Target, the Co2+/Mg2+ efflux protein ApaG from Flavobacteriales: MESAITSGVKVTVNTRYMQEQSEPGKGAFLFAYDVFITNNNLYPVQLLSRHWIIYDSLFPKREIRGEGVVGEKPIIEPGETFRYQSFCDLHSSIGWMQGEYLFRVDGNQQLLEVTIPKFELMLPEQMN

Starting nanobody, numbered sequentially along the chain: QVQLQESGGGLVQAGGSLRLSCAASGRTLSGYTMGWFRQAPGKEREFVAAIFVNGVLTYDADSVKGRFAISRDNAKNTVYLQMNSLKPEDTAVYYCAATDDPGNAASAKSYEYWGQGTQVTVSS

Predicted complex (target, then binder):
Amino acid sequence: MESAITSGVKVTVNTRYMQEQSEPGKGAFLFAYDVFITNNNLYPVQLLSRHWIIYDSLFPKREIRGEGVVGEKPIIEPGETFRYQSFCDLHSSIGWMQGEYLFRVDGNQQLLEVTIPKFELMLPEQMN
Amino acid sequence: QVQLQESGGGLVQAGGSLRLSCAASGRTLSGYTMGWFRQAPGKEREFVAAIFVNGVLTYDADSVKGRFAISRDNAKNTVYLQMNSLKPEDTAVYYCAATDDPGNAASAKSYEYWGQGTQVTVSS
């Protein structure tokens, strides 16, 4: 579990290896990540876009830019937490992700670039 | 940005086979999770199959498991749906879709880009 706070917005990420949906013998490793975004400001913020950098240890990095998350551009009220889950597949059993979200302060045109903390994607220790 | 075009639909007798293709233009599919959905008249759009970025990991709806197989060929920028042992209940418009944020690969809401669909009709 990794966390970062930027401009009063806290981003927390938790990961899981999806053993049943992975095929290690074919170089396919699936990870779920749960994201929790808490707005500690006194004003609402709206998530507009995401930027991810995915490091697959034996392969070239991947970069993703897109609007919203999982088809949504949530407005997060003061003190509230928005949660979503998504998936990342790797060719290696280890890698990591990092990035940022772009938020807009509700009620004006101010933009906030909010850090997504670096988090590792790896198999659980002691698979035996 | 990503434009998707389905082909390969048509009329087929029950028990027959068809292969659907979904060609992409505008961008390569190599960074996208791809899905097939279908919609019969008067029914909700239904998940059929998905294939993740690595081209190995797939997920199939229970109603088509063992009969349909999704695959991809990134060199041709194309996704396929091989449909075997077709039944009249498989009659629908089939849609290809793409996402780089799958969330739930079986959920239509996760997909950002959609084709216009191709009709598959299975006669008894």

Nothing was tested in the laboratory, and all structures and effects on binding are computational predictions.

## Variant 1

Gly103Leu, in CDR3 of the nanobody, was predicted to be strongly deleterious. In the starting design, the first reference, the Gly103 backbone hydrogen-bonded to Ser86 on a target strand. The variant could not be placed reliably on ApaG, possibly because this close approach left no room for a side chain.

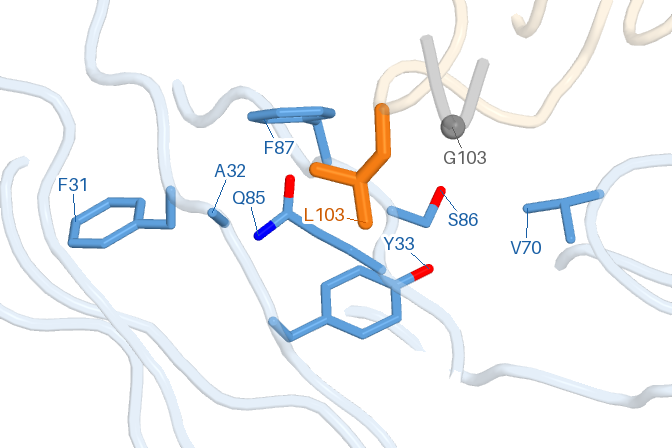
Gly103Leu overlaid on the reference pose near target Val70, Ser86 and Phe87, with the old residue gray, the new orange and the target blue. Throughout, dashed lines are the polar contacts of just the one model drawn; the discussion ignores those that don't recur across predictions.

## Variant 2

Asn54Glu, in CDR2, gave a predicted loss. Asn54 had rested against target Asp89 and hydrogen-bonded to it through both backbone and side chain. The variant's binding mode was uncertain, but glutamate cannot donate a side-chain hydrogen bond and would probably be repelled by the aspartate.

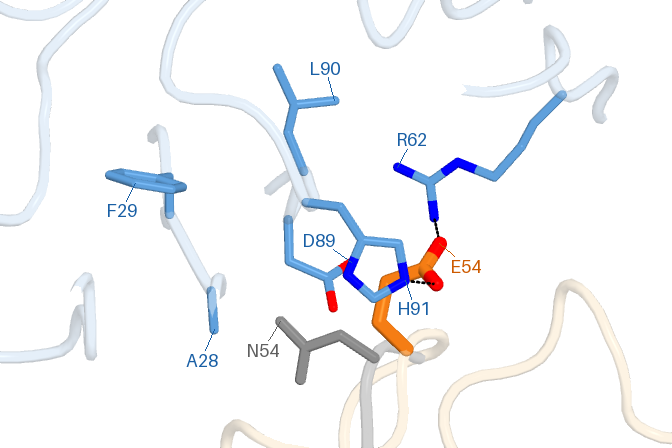
Asn54Glu with target Ala28, Arg62, Asp89 and His91.

## Variant 3

Gly103Ser was predicted to be severely damaging. No dependable complex emerged to show what became of the backbone bond to target Ser86. Because serine is small and polar, the result suggested that the site needed glycine's minimal size or its unusual backbone freedom.

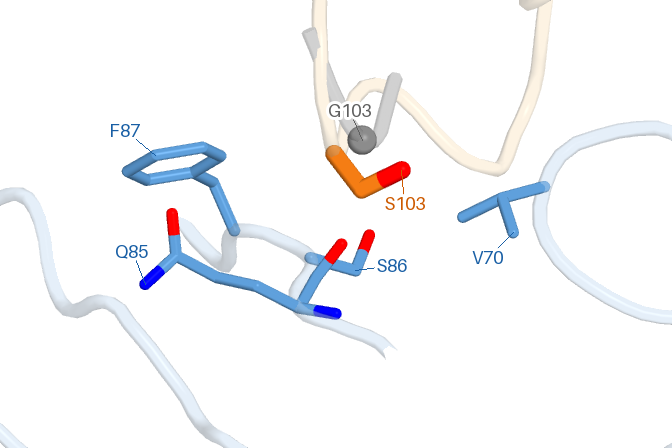
Gly103Ser overlaid on the reference pose beside target Val70, Gln85, Ser86 and Phe87.

## Variant 4

The CDR3 change Asp100Glu was predicted to be neutral and was not retained. Asp100 had formed a salt bridge with target Arg50 and lain against Ile64, both strand residues. The longer glutamate kept only the Ile64 contact, suggesting that this particular salt bridge contributed little overall.

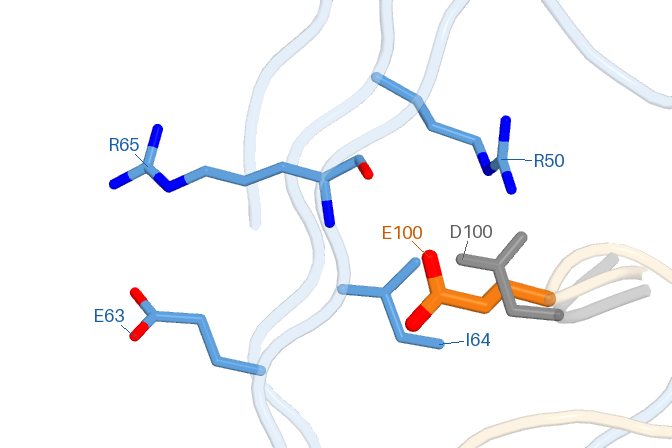
Asp100Glu with target Arg50, Glu63, Ile64 and Arg65.

## Variant 5

A large predicted loss followed Val53Arg in CDR2. Val53 had hydrogen-bonded to target Asp89 through its backbone, whereas the variant had no well-defined pose. Although arginine can pair with aspartate, its bulk may have disturbed the loop, or its charge may have been repelled by nearby target Arg62.

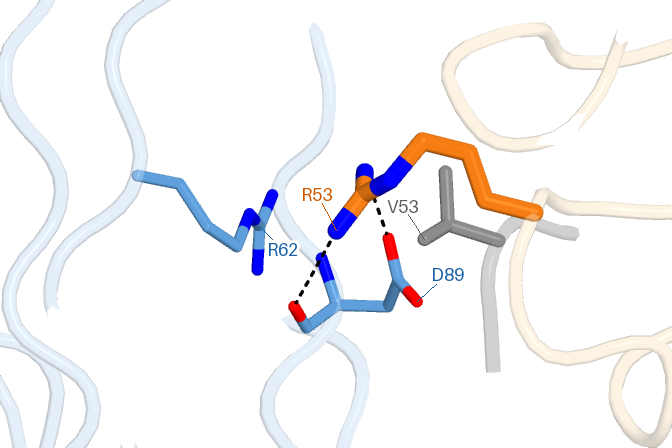
Val53Arg with target Arg62 and Asp89.

## Variant 6

Phe52Pro, also in CDR2, was predicted to be highly deleterious. The phenylalanine had lain against target strand residues Leu30 and Asp89, and without it the complex could not be modelled with confidence. Proline removed the broad aromatic surface and may also have distorted the backbone leading into Val53 and Asn54.

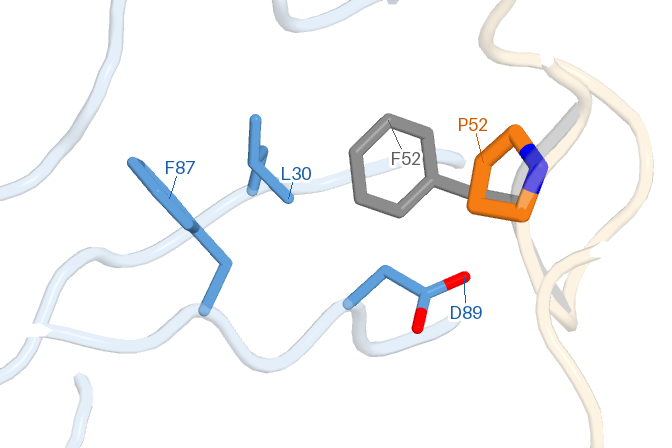
Phe52Pro overlaid on the reference pose beside target Leu30, Phe87 and Asp89.

## Variant 7

Gly31Asn, in CDR1, was predicted to be beneficial, and this variant became the reference. Gly31 had made no persistent contact with ApaG. The asparagine hydrogen-bonded to the backbone of target Glu63 and leaned against Ile64, an interaction with an exposed strand that suits a short amide. These additions apparently outweighed the loss of the bond between nanobody Gly103 and target Ser86.

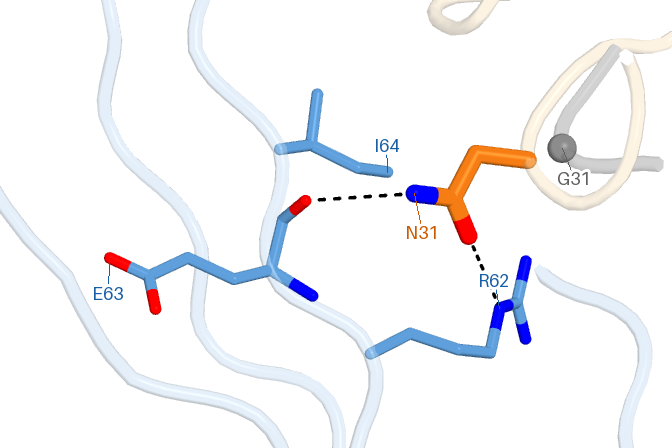
Gly31Asn with target Arg62, Glu63 and Ile64.

## Variant 8

Gly103Ile produced a large predicted loss. In the new reference, Gly103 only grazed target Val70, Gln85, Ser86 and Phe87, yet the isoleucine variant had no reliable placement. The need for glycine thus seemed to reflect space or loop shape more than the Ser86 bond.

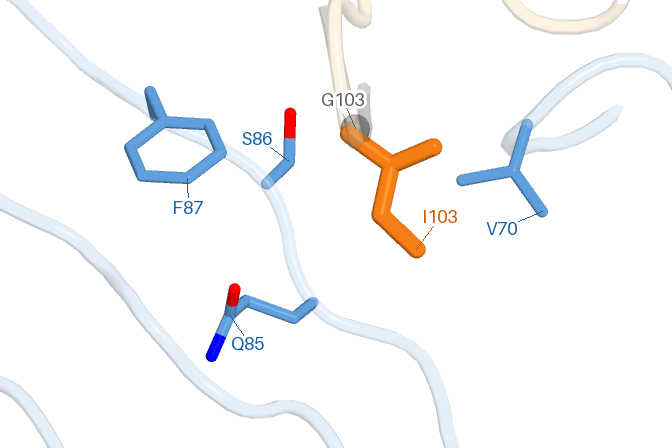
Gly103Ile with target Val70, Gln85, Ser86 and Phe87.

## Variant 9

Phe52Ile was predicted to be strongly damaging. Exchanging the ring that covered target Leu30 and Asp89 for a branched aliphatic group left the binding mode unresolved. Hydrophobicity alone was evidently insufficient, and the reach or flat shape of phenylalanine probably mattered.

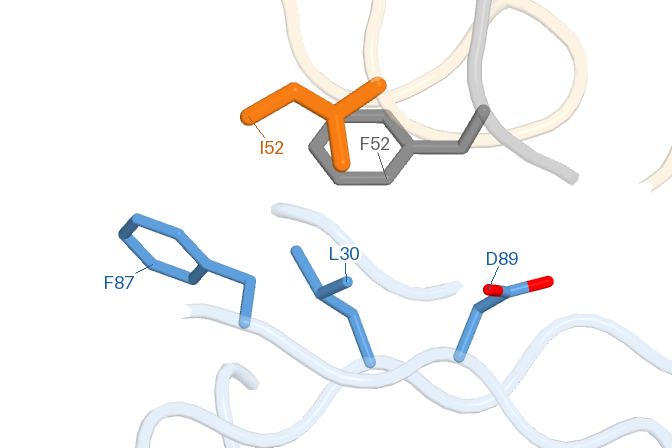
Phe52Ile with target Leu30, Phe87 and Asp89.

## Variant 10

For Phe52Asn, the predicted loss was large. Asparagine could in principle hydrogen-bond to target Asp89, but it offers little nonpolar surface to replace the ring's contact with Leu30. No trustworthy pose was obtained, so this explanation remained an inference.

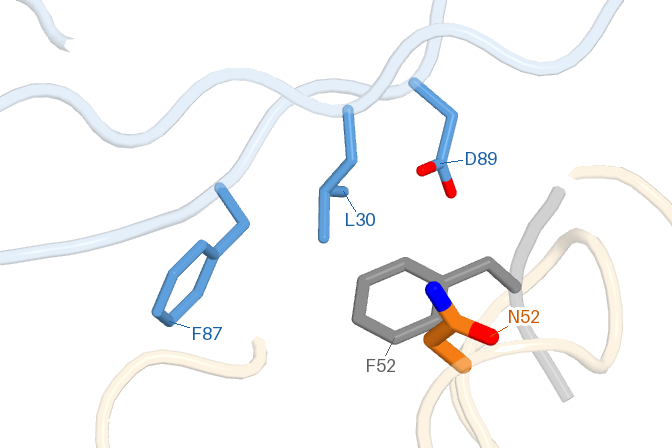
Phe52Asn with target Leu30, Phe87 and Asp89.

## Variant 11

Asp100Ser was predicted to be advantageous and joined Gly31Asn in the reference. Serine replaced the salt bridge to target Arg50 with a hydrogen bond and preserved the contact with Ile64. Meanwhile, nanobody Glu112, also in CDR3, formed a new salt bridge to Arg50. A small, uncharged residue at position 100 may have let this glutamate approach an arginine already paired with nanobody Asp101.

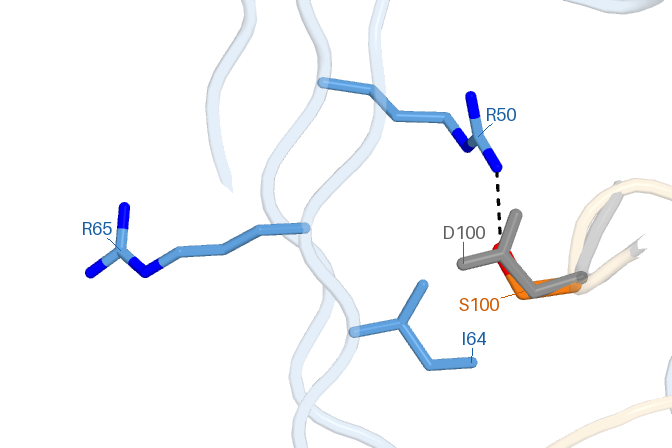
Asp100Ser with target Arg50, Ile64 and Arg65.

## Variant 12

Glu112Leu was predicted to be highly deleterious. The salt bridge to target Arg50 disappeared, and leucine made no lasting contact in its place. Nanobody Ser100 gained a backbone hydrogen bond to Arg50 but lost its contact with Ile64. The result supported a substantial role for the Glu112 charge pair in this reference.

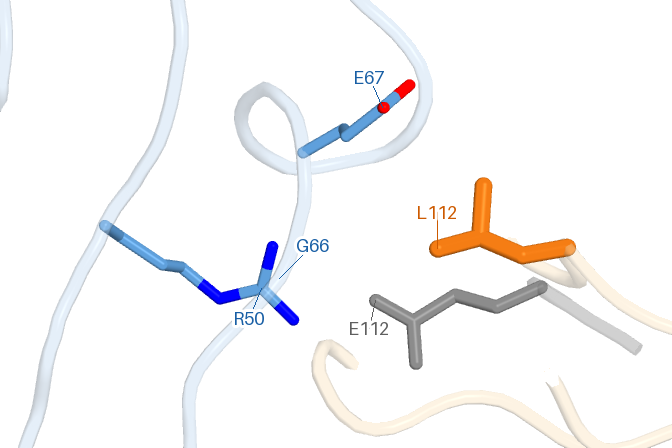
Glu112Leu with target Arg50, Gly66 and Glu67.

## Variant 13

Ser100Arg led to a large predicted loss. Serine had hydrogen-bonded to target Arg50 and touched Ile64, whereas the arginine variant could not be positioned with any certainty. A long, positive side chain beside Arg50 probably brought both crowding and repulsion.

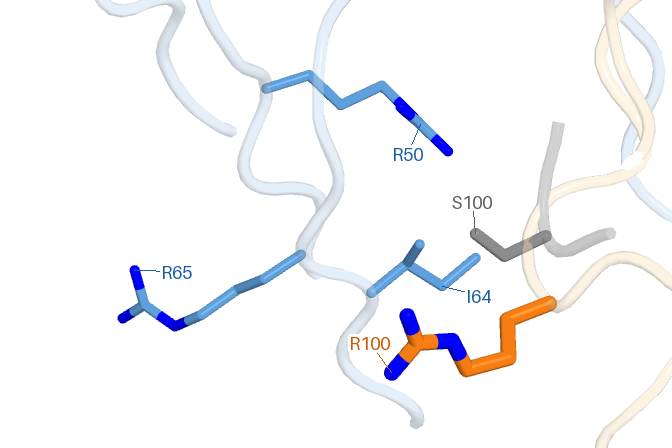
Ser100Arg with target Arg50, Ile64 and Arg65.

## Variant 14

Ser100Gln was predicted to be damaging. Glutamine still contacted target Ile64 but lost the hydrogen bond to Arg50, and a new contact between nanobody Asn54 and target His91 did not compensate. Like glutamate earlier, it may have been too long to engage Arg50 from this position.

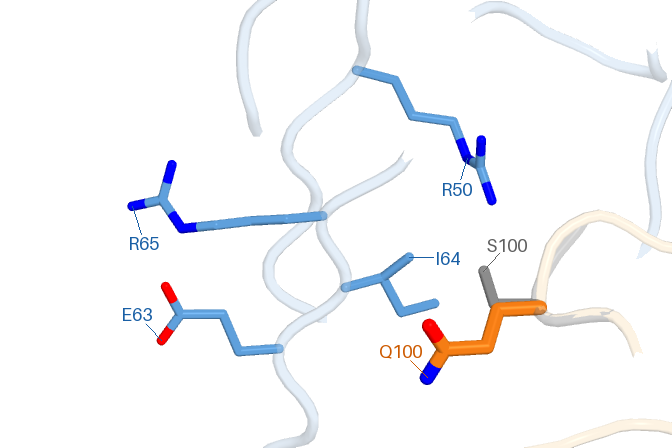
Ser100Gln with target Arg50, Glu63, Ile64 and Arg65.

## Variant 15

Phe52Asn, now made in the reference containing Ser100, was predicted to be deleterious. Phe52 had contacted target Leu30, Phe87 and Asp89, whereas asparagine only hydrogen-bonded to Asp89. Nanobody Val53 and Asn54 lost their backbone bonds to Asp89, and Asn54 no longer nestled against it. New contacts of Val53 with Asp89 and of nanobody Leu57 with target Gln21 did not offset this. The ring therefore appeared to help position the rest of CDR2.

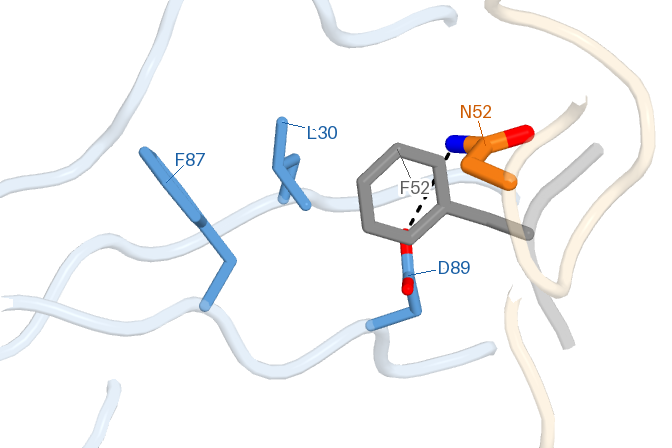
Phe52Asn with target Leu30, Phe87 and Asp89.

## Variant 16

Val56Ser, in CDR2, resulted in a predicted loss. Valine had sat against target loop residues Glu23, Lys26 and Ala28, but serine reached only Lys26. Nanobody Asn54 also lost its close fit against target Asp89. Despite its charged residues, this loop seemed to favor a nonpolar partner for the alanine and the aliphatic parts of the longer side chains.

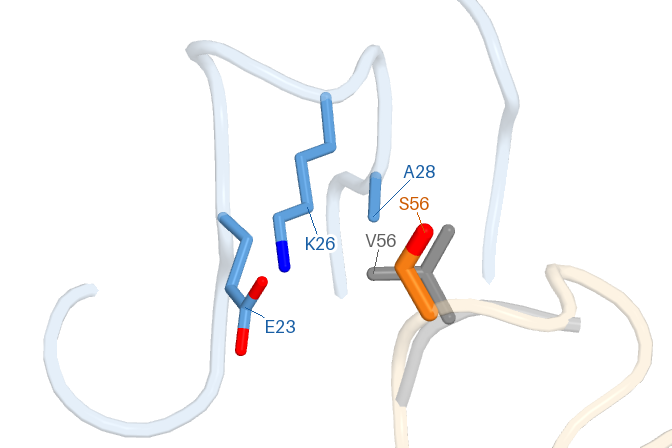
Val56Ser with target Glu23, Lys26 and Ala28.

## Variant 17

Thr33Val, in CDR1, brought a predicted gain and was carried into the reference. Neither residue made a stable contact with ApaG, although nanobody Val53 now rested against target Arg62. Replacing a hydroxyl with a methyl group may have improved packing within the nanobody and repositioned CDR2, but the contacts did not establish the cause.

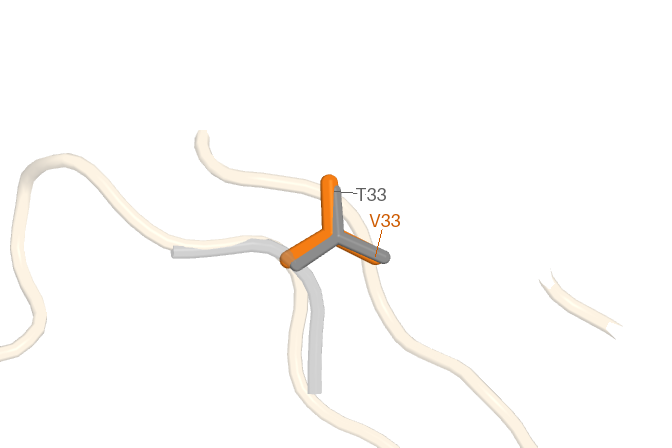
Thr33Val, with no target residue close enough to be drawn.

## Variant 18

Phe52Arg was predicted to be damaging. Arginine preserved the ring's contacts with target Leu30 and Asp89, and added a salt bridge to Asp89 and a hydrogen bond to the Phe87 backbone. Elsewhere, nanobody Asn31 lost its bond to target Glu63, Val53 its contact with Arg62, and Pro102 its contact with Phe87. The local polar gains apparently came at the expense of the wider fit.

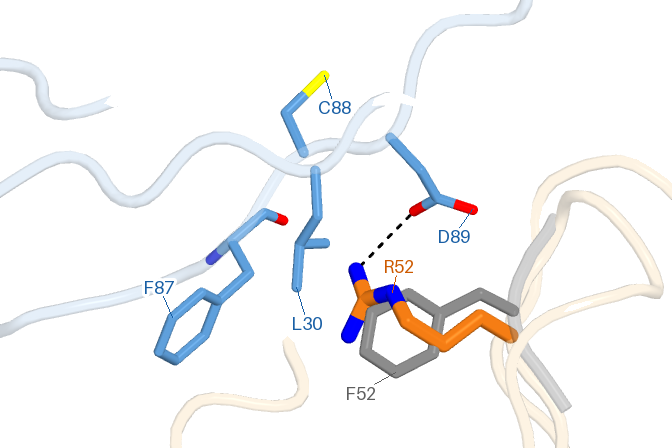
Phe52Arg with target Leu30, Phe87, Cys88 and Asp89.

## Final design and preferences of the target

The best design was variant 17, Gly31Asn/Thr33Val/Asp100Ser, which had a confidently modelled interface and a large predicted gain over the start.

Final sequence: QVQLQESGGGLVQAGGSLRLSCAASGRTLSNYVMGWFRQAPGKEREFVAAIFVNGVLTYDADSVKGRFAISRDNAKNTVYLQMNSLKPEDTAVYYCAATSDPGNAASAKSYEYWGQGTQVTVSS

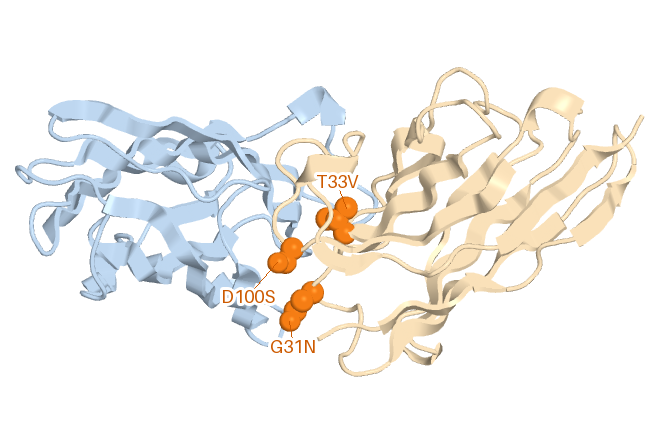
The final complex, with ApaG pale blue, the nanobody pale orange and the side chains that differ from the start as orange spheres.

In CDR3, the predictions favored surrounding target Arg50 with acidic residues at nanobody positions 101 and 112 and a small hydroxyl side chain at 100. Asp101 also hydrogen-bonded to target Ser86 and the Val70 backbone, Pro102 met Phe87, and Lys109 paired with Glu72, although these three nanobody residues were never varied.

In CDR2, the predictions favored phenylalanine at 52 over target Leu30, with Val53 and Asn54 presenting their backbones to Asp89. Nonpolar Val56 and the untested Leu57 covered the target loop around Glu23 and Ala28. In CDR1, an amide at 31 reaching the Glu63 backbone was preferred, as was valine at 33, which probably acted indirectly.

The changes to avoid, according to the predictions, were adding a side chain at Gly103, replacing the Phe52 ring, placing arginine at 53 or 100, lengthening Ser100 to glutamine, introducing an acid at 54, making position 56 small and polar, and removing the charge at 112.